Scientist: What is the target?

Colleague: Septation protein SpoVG from an unclassified Bacillota bacterium, possibly just one domain of it. The site combines strands and loops, with many charged side chains and some hydrophobic ones.

Scientist: Here is the target sequence: MELKLKSFTKVEKREDSKLRGYASVTIDDCFAVESIRLLEGVKGLYLGFPSREYVNKEGETVHKDTCHPVNPETRKQFEDLIFAEYNKSE

The starting binder is an antibody Fv, with heavy (HC) and light (LC) chains each numbered sequentially: VH: EVQLVQSGAEVKKPGASVKVSCEASGYDFASFEMNWVRQATGQGPEWMGWMIPKYDDTGYAQKFQGRVTLTGDTSISTAYMELSSLRSEDTAVYYCARTYGNNVVTYALFLRLWGRGTLVTVSS VL: DIVMTQSPSILSASVGDRVTITCRASQTIRDNLAWYQQKPAEAPKLLIYKASNLLSGVPSRFSGSGSGTEFTLTISSLQPDDFGIYYCQQSFTDPSNFGQGTKVEIK

Here is the predicted structure of the unmutated complex.
Amino acid sequence: MELKLKSFTKVEKREDSKLRGYASVTIDDCFAVESIRLLEGVKGLYLGFPSREYVNKEGETVHKDTCHPVNPETRKQFEDLIFAEYNKSE
Amino acid sequence: EVQLVQSGAEVKKPGASVKVSCEASGYDFASFEMNWVRQATGQGPEWMGWMIPKYDDTGYAQKFQGRVTLTGDTSISTAYMELSSLRSEDTAVYYCARTYGNNVVTYALFLRLWGRGTLVTVSS
Amino acid sequence: DIVMTQSPSILSASVGDRVTITCRASQTIRDNLAWYQQKPAEAPKLLIYKASNLLSGVPSRFSGSGSGTEFTLTISSLQPDDFGIYYCQQSFTDPSNFGQGTKVEIK
């Protein structure tokens, strides 16, 4: 599986937010994954994959991933690609 | 049906460690932030830290940095809080608490769902 | 760290009274404030989130207001079930500190 960075938009760091950017990635030059969030937690960077909102039985707004890697190797490919782009200007 | 079930009360000696479990049911454990809060008798709640199982991401209050470890096991929907080098001042009720919603962009969220608490007594 | 300071520490009131509890943050937290009620031997219970949003199932006599650094919890007509300890908590940034509490007790 071949991943290519389609775009990366850096987001201004804010004290109350883990968000650092948005990435779009193409898979095998035939499928695109848009709006992947780059997040920075205490242990380092991680990715928030595309999700949709719904309201659960308790009335809470909940996010559910709609597109995401299903194995560690694929997850690492996305991470390696996107983290490298972010780290170029840090 | 949505609930957090904590392990039972513990009595420990100074210098020991304690590991409290918090089993979640009725919701997607991996995708929600779990917080740990303790409360000594006659005092207000004291926030200890958070952890998000899906991302293996954690944050600790500086007071507990180096003594507390927060973990989760998604296969059994269980969060753990381990506190080491126990002192008498660590005697408290320890709560697990899940956030209102699962927005992972912000650092802190409101605590909607609470366990009943686990009394940890540290005495010589 | 953001320090959350509540006043008063103890509030003596009668059933039917209007009571107001104040919470002050050491820096702006926008509207990222929650209010909790705690009864003896129980976990805290979320009442209000994002400063003014009443959680489903909480009586309408509870209301919250404020933004920035000053916040209030108001109980319009105090009921017997409302005696207990009230805490505010900021959710703007880590560590997500609580106030020291306000005990509401029978006059």

Colleague: Every structure and binding effect here is computed from a prediction of the interface, not measured. Each trial is compared with the incumbent, the best design so far.

Scientist: What does HC valine 105 to leucine do? In CDR-H3, Val105 makes a backbone-to-backbone hydrogen bond with target Lys18.

Colleague: The variant is predicted to bind far worse, with no dependable pose. Leucine can make the same backbone bond, so perhaps valine's compact, beta-branched shape helps position the loop.

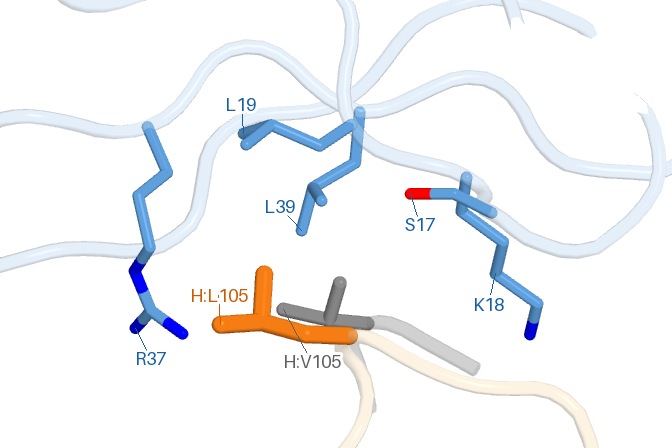
HC valine 105 to leucine near target Lys18 and Leu39, with old side chains gray, new ones orange and the target blue. In every panel, a dashed line is a polar contact in that particular model; the text follows the consensus of the predictions, so the two can differ.

Scientist: And HC aspartate 57 to glutamine with HC glycine 101 to histidine? In CDR-H2, Asp57 salt-bridges target Lys18, rests against Gly41 and Tyr46, and hydrogen-bonds to Tyr46 and the Val42 backbone. Gly101's backbone bonds to target Glu60.

Colleague: Predicted binding is much weaker, and the placement is uncertain. Losing aspartate's charge and short reach could matter, as could losing glycine's flexibility.

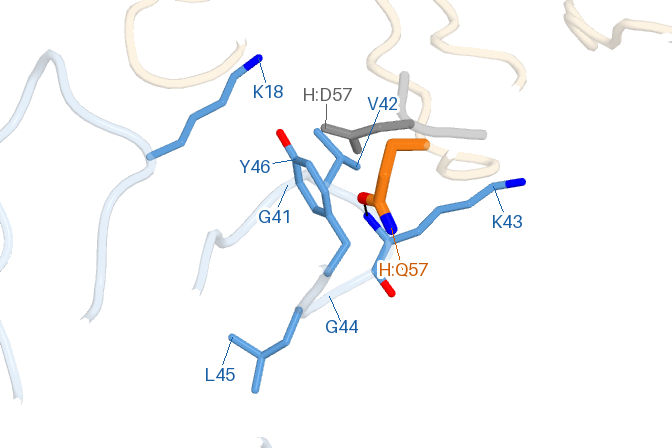
HC aspartate 57 to glutamine near target Lys18, Val42 and Tyr46.

Scientist: What about HC tyrosine 100 to leucine? Tyr100 lies against target Glu60 and hydrogen-bonds to the Gly59 backbone.

Colleague: It is predicted to bind far worse, and no reliable complex emerges. Leucine lacks both the hydroxyl and the flat ring, which probably serve this patch.

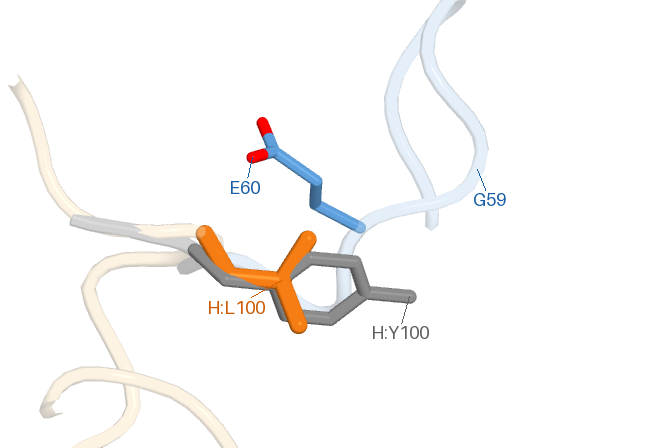
HC tyrosine 100 to leucine, overlaid on the incumbent's pose by target Gly59 and Glu60.

Scientist: Take HC tyrosine 55 to glutamate with LC arginine 30 to alanine. Tyr55 leans on target Tyr46, while Arg30 salt-bridges target Asp16 but sits near the like-charged Arg14.

Colleague: Predicted binding is far weaker, with the docking unresolved. Any relief from repulsion seems outweighed by losing the aromatic contact, the salt bridge or both.

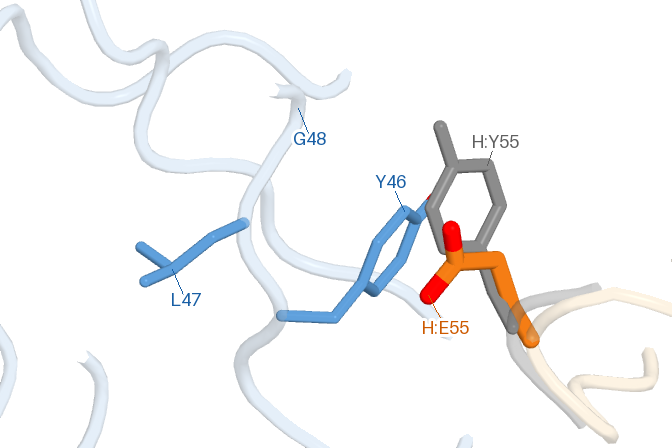
HC tyrosine 55 to glutamate, overlaid on the incumbent's pose by target Tyr46.

Scientist: How about HC valine 105 to isoleucine with HC tyrosine 107 to methionine? Val105 has its backbone bond to target Lys18. Tyr107 covers target Asp16, Ser17 and Lys18 and hydrogen-bonds to the Glu40 backbone.

Colleague: This pair is predicted to bind worse, again without a trustworthy pose. Methionine gives up the ring and hydroxyl. The drop is milder than with Leu105, perhaps because isoleucine stays beta-branched, though the paired swaps prevent a clean comparison.

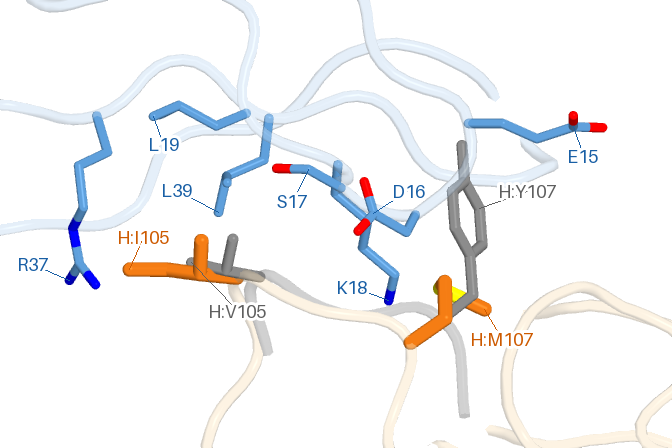
HC valine 105 to isoleucine and tyrosine 107 to methionine near target Asp16, Ser17 and Lys18.

Scientist: And HC arginine 98 to valine with LC phenylalanine 92 to arginine? Arg98 salt-bridges target Glu60, and Phe92 sits against target Asp16.

Colleague: Much weaker binding is predicted, and the placement is unclear. Valine cannot pair with glutamate, and any attraction between LC Arg92 and target Asp16 apparently fails to compensate. Either swap could be responsible.

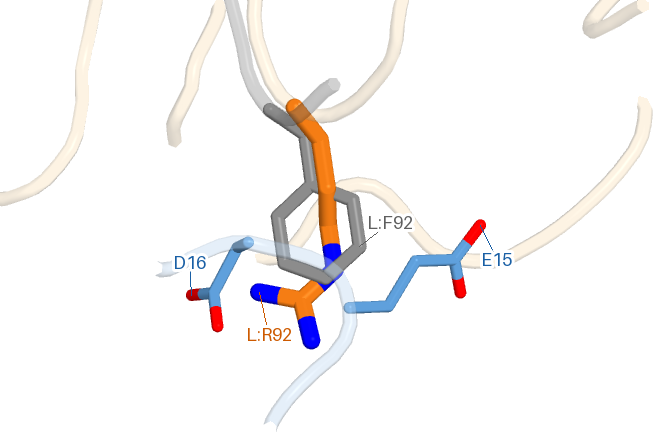
LC phenylalanine 92 to arginine, overlaid on the incumbent's pose by target Glu15 and Asp16.

Scientist: What of HC phenylalanine 32 to leucine with HC aspartate 56 to glutamate? Phe32 contacts target Val62, and Asp56 salt-bridges target Lys43.

Colleague: The design is predicted to bind far worse, leaving no credible pose. Both swaps keep the general chemistry, so shape or reach may matter at one or both positions.

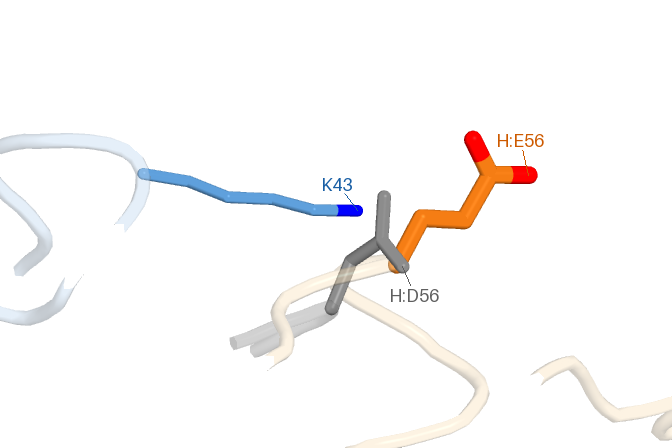
HC aspartate 56 to glutamate, overlaid on the incumbent's pose by target Lys43.

Scientist: Suppose HC tyrosine 100 to leucine comes with HC valine 105 to aspartate. The old residues bond to the backbone of target Gly59 and Lys18, respectively.

Colleague: Predicted binding is much weaker, with the arrangement in doubt. Leu100 alone already causes a large drop, so this says little about Asp105.

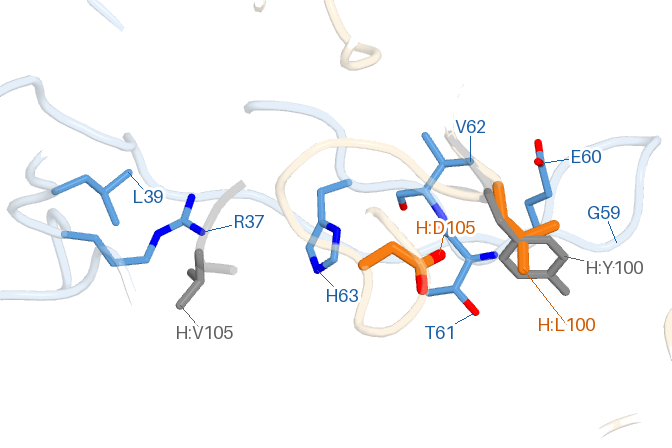
HC tyrosine 100 to leucine and valine 105 to aspartate, overlaid on the incumbent's pose by target Leu39, Gly59 and Glu60.

Scientist: And HC aspartate 57 to tyrosine with HC threonine 106 to tyrosine? Asp57 engages target Lys18, Gly41, Val42 and Tyr46, while Thr106 only grazes target Asp16 and Lys18.

Colleague: That is predicted to bind far worse, with no convincing placement. A bulky ring may not fit where aspartate nestles, but Tyr106 could also be at fault. The starting design remains the incumbent.

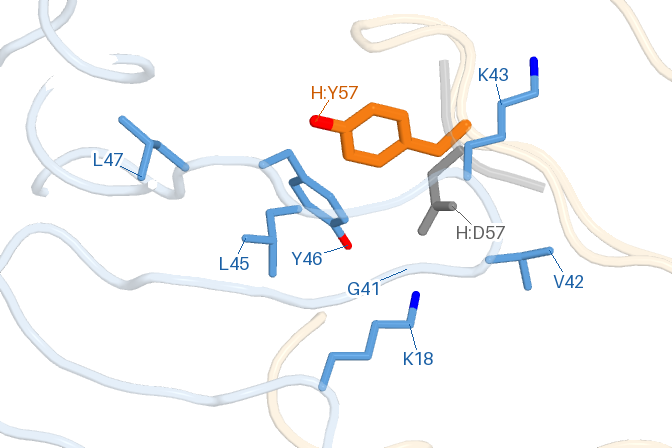
HC aspartate 57 to tyrosine, overlaid on the incumbent's pose by target Lys18, Val42 and Tyr46.

Scientist: What about HC threonine 58 to glutamate with HC arginine 112 to tyrosine? Thr58 brushes target Val42 and Lys43, and Arg112 skims target Glu58 and Glu60.

Colleague: Predicted binding is stronger, and both swaps enter the incumbent. HC Glu58 lies along target Lys43, Tyr112 rests on the two target glutamates, and HC Tyr100 settles against target Gly59. HC Val2 loses target Glu58, and HC Asp57 loses its salt bridge to target Lys18. Fuller packing probably outweighs those losses, though neither swap can be credited alone.

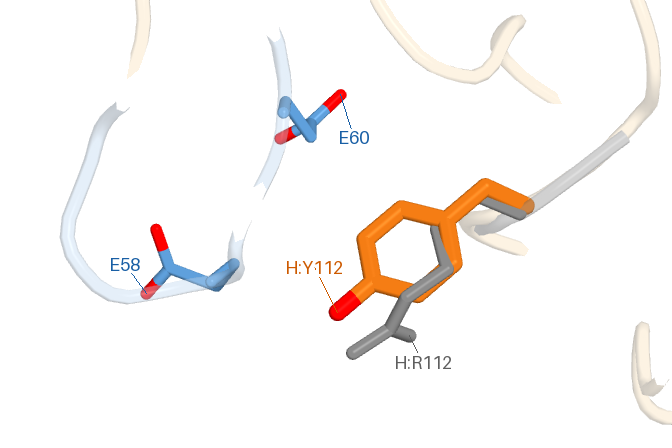
HC arginine 112 to tyrosine beside target Glu58 and Glu60.

Scientist: And HC valine 104 to isoleucine? Val104 touches target Leu39.

Colleague: It is predicted to bind better and is carried forward. Ile104 meets the same leucine, and its extra carbon plausibly fills out that hydrophobic contact.

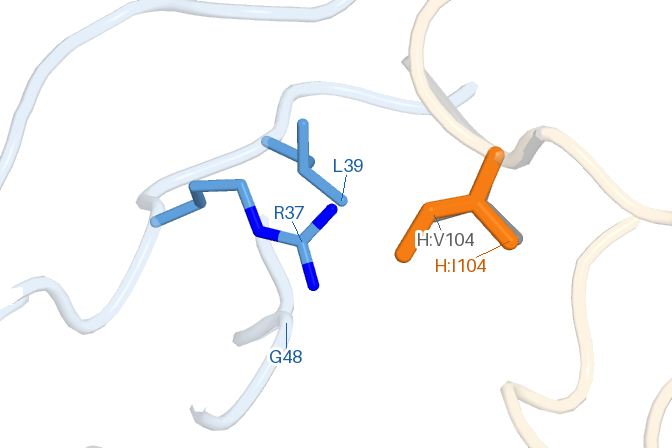
HC valine 104 to isoleucine near target Arg37, Leu39 and Gly48.

Scientist: How does HC tyrosine 100 to leucine fare on this incumbent? Tyr100 now spans target Glu58, Gly59 and Glu60, hydrogen-bonding to the backbone of the first two.

Colleague: Weaker binding is predicted, so tyrosine stays. Leucine hardly reaches target Glu60, and HC Gly101 loses its bond there. HC Asp57 gains a hydrogen bond to target Tyr46 and LC Phe92 a contact with target Glu15, but these seem unable to replace the ring and hydroxyl.

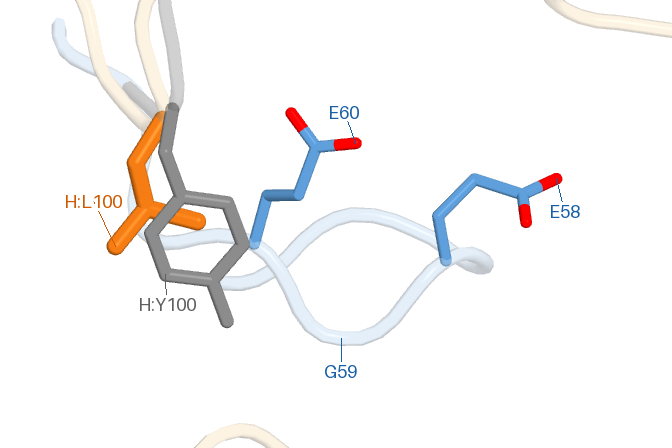
HC tyrosine 100 to leucine beside target Glu58, Gly59 and Glu60.

Scientist: Consider HC aspartate 57 to glutamate with HC glycine 59 to valine. Asp57 sits against target Gly41 and Tyr46 and bonds to the Val42 and Lys43 backbone. HC Gly59 scarcely meets target Val42.

Colleague: The pair is predicted to bind worse and is dropped. Glu57 keeps only the bond to target Val42, which Val59 now touches. HC Asp56 and Glu58 gain interactions with target Lys43, and LC Phe92 with target Glu15. Aspartate's short reach probably suits this loop, although position 57 is never changed alone.

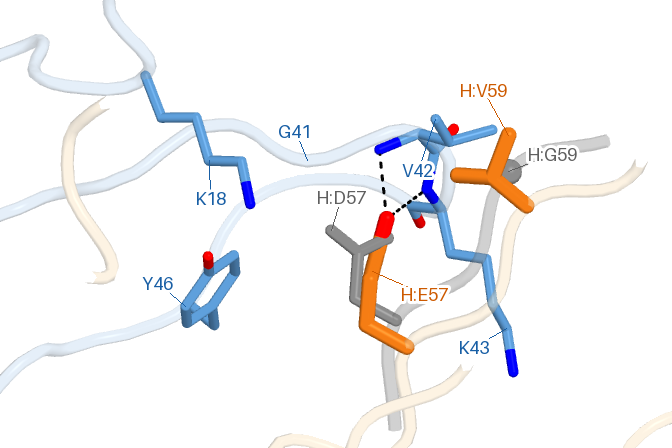
HC aspartate 57 to glutamate and glycine 59 to valine near target Gly41, Val42, Lys43 and Tyr46.

Scientist: What about HC glutamate 33 to tyrosine? In CDR-H1, Glu33 has no consistent target contact.

Colleague: Predicted binding is stronger, so Tyr33 joins the incumbent. It hydrogen-bonds to target Lys18, probably helped by its longer, more rigid side chain. HC Asp57 adds contact with target Val42, while target Lys43 gains a backbone bond from HC Asp56 and a salt bridge from HC Glu58.

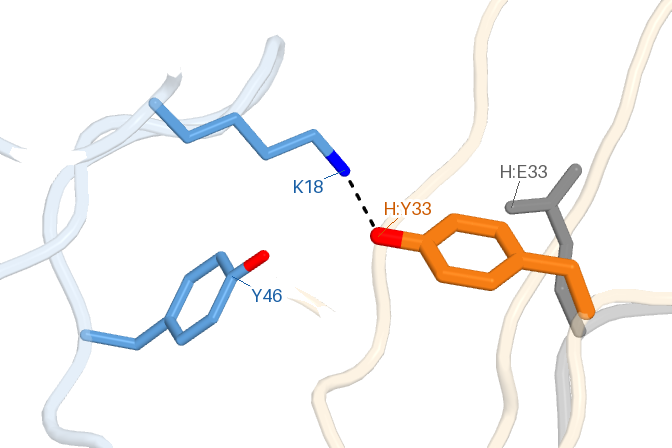
HC glutamate 33 to tyrosine near target Lys18 and Tyr46.

Scientist: And HC asparagine 103 to aspartate with LC threonine 93 to asparagine? Asn103 grazes target His63, and Thr93 rests against target Glu15.

Colleague: This design is predicted to bind better, and both swaps stay. Asp103 remains marginal to the interface, while Asn93 keeps its contact and adds a hydrogen bond to target Glu15. HC Asp56 loses its backbone bond to target Lys43. The new amide bond may explain the gain, but the swaps are not separated.

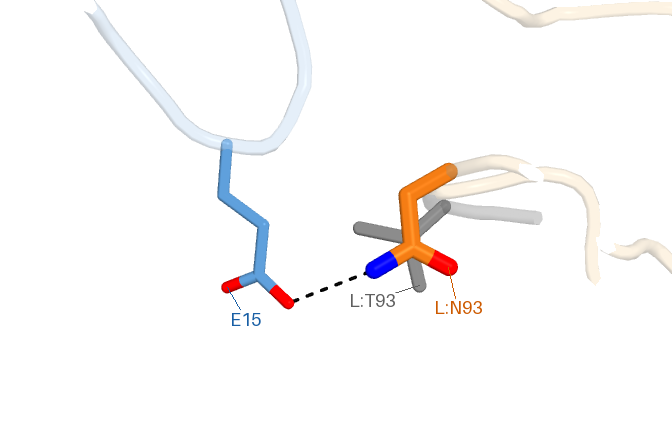
LC threonine 93 to asparagine beside target Glu15.

Scientist: Which design is best overall?

Colleague: That one, with HC Tyr33, Glu58, Asp103, Ile104 and Tyr112 plus LC Asn93. It is predicted to bind far better than the start, with a confidently modelled interface: VH: EVQLVQSGAEVKKPGASVKVSCEASGYDFASFYMNWVRQATGQGPEWMGWMIPKYDDEGYAQKFQGRVTLTGDTSISTAYMELSSLRSEDTAVYYCARTYGNDIVTYALFLYLWGRGTLVTVSS VL: DIVMTQSPSILSASVGDRVTITCRASQTIRDNLAWYQQKPAEAPKLLIYKASNLLSGVPSRFSGSGSGTEFTLTISSLQPDDFGIYYCQQSFNDPSNFGQGTKVEIK

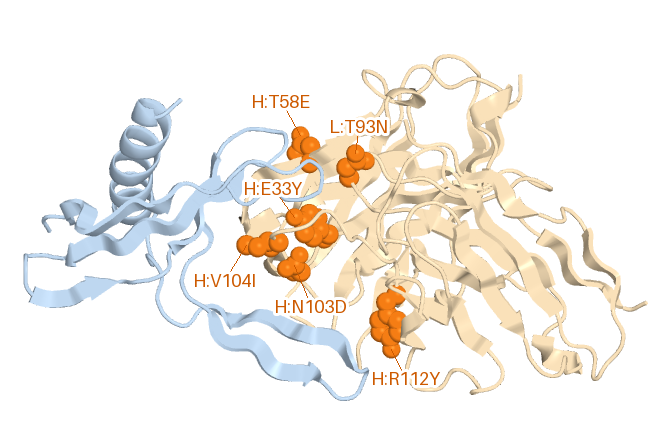
The final complex, with the target pale blue, the binder pale orange and changed side chains as orange spheres.

Scientist: So what does this target want?

Colleague: The predictions favor tyrosines at HC 100 and 112 against the target's Glu58 to Glu60 stretch, with HC Arg98 pairing with Glu60. Around target Val42, Lys43 and Tyr46, they favor HC Tyr55 and acidic residues at HC 56 to 58. Target Lys18 takes hydrogen bonds from HC Tyr33 and the CDR-H3 backbone, Leu39 suits isoleucine at HC 104, and Glu15 accepts an amide at LC 93.

They argue against leucine at HC 100 or 105. More tentatively, since those swaps come in pairs, avoid lengthening HC Asp56 or Asp57, removing interface aromatics, or giving up HC Arg98 or LC Arg30.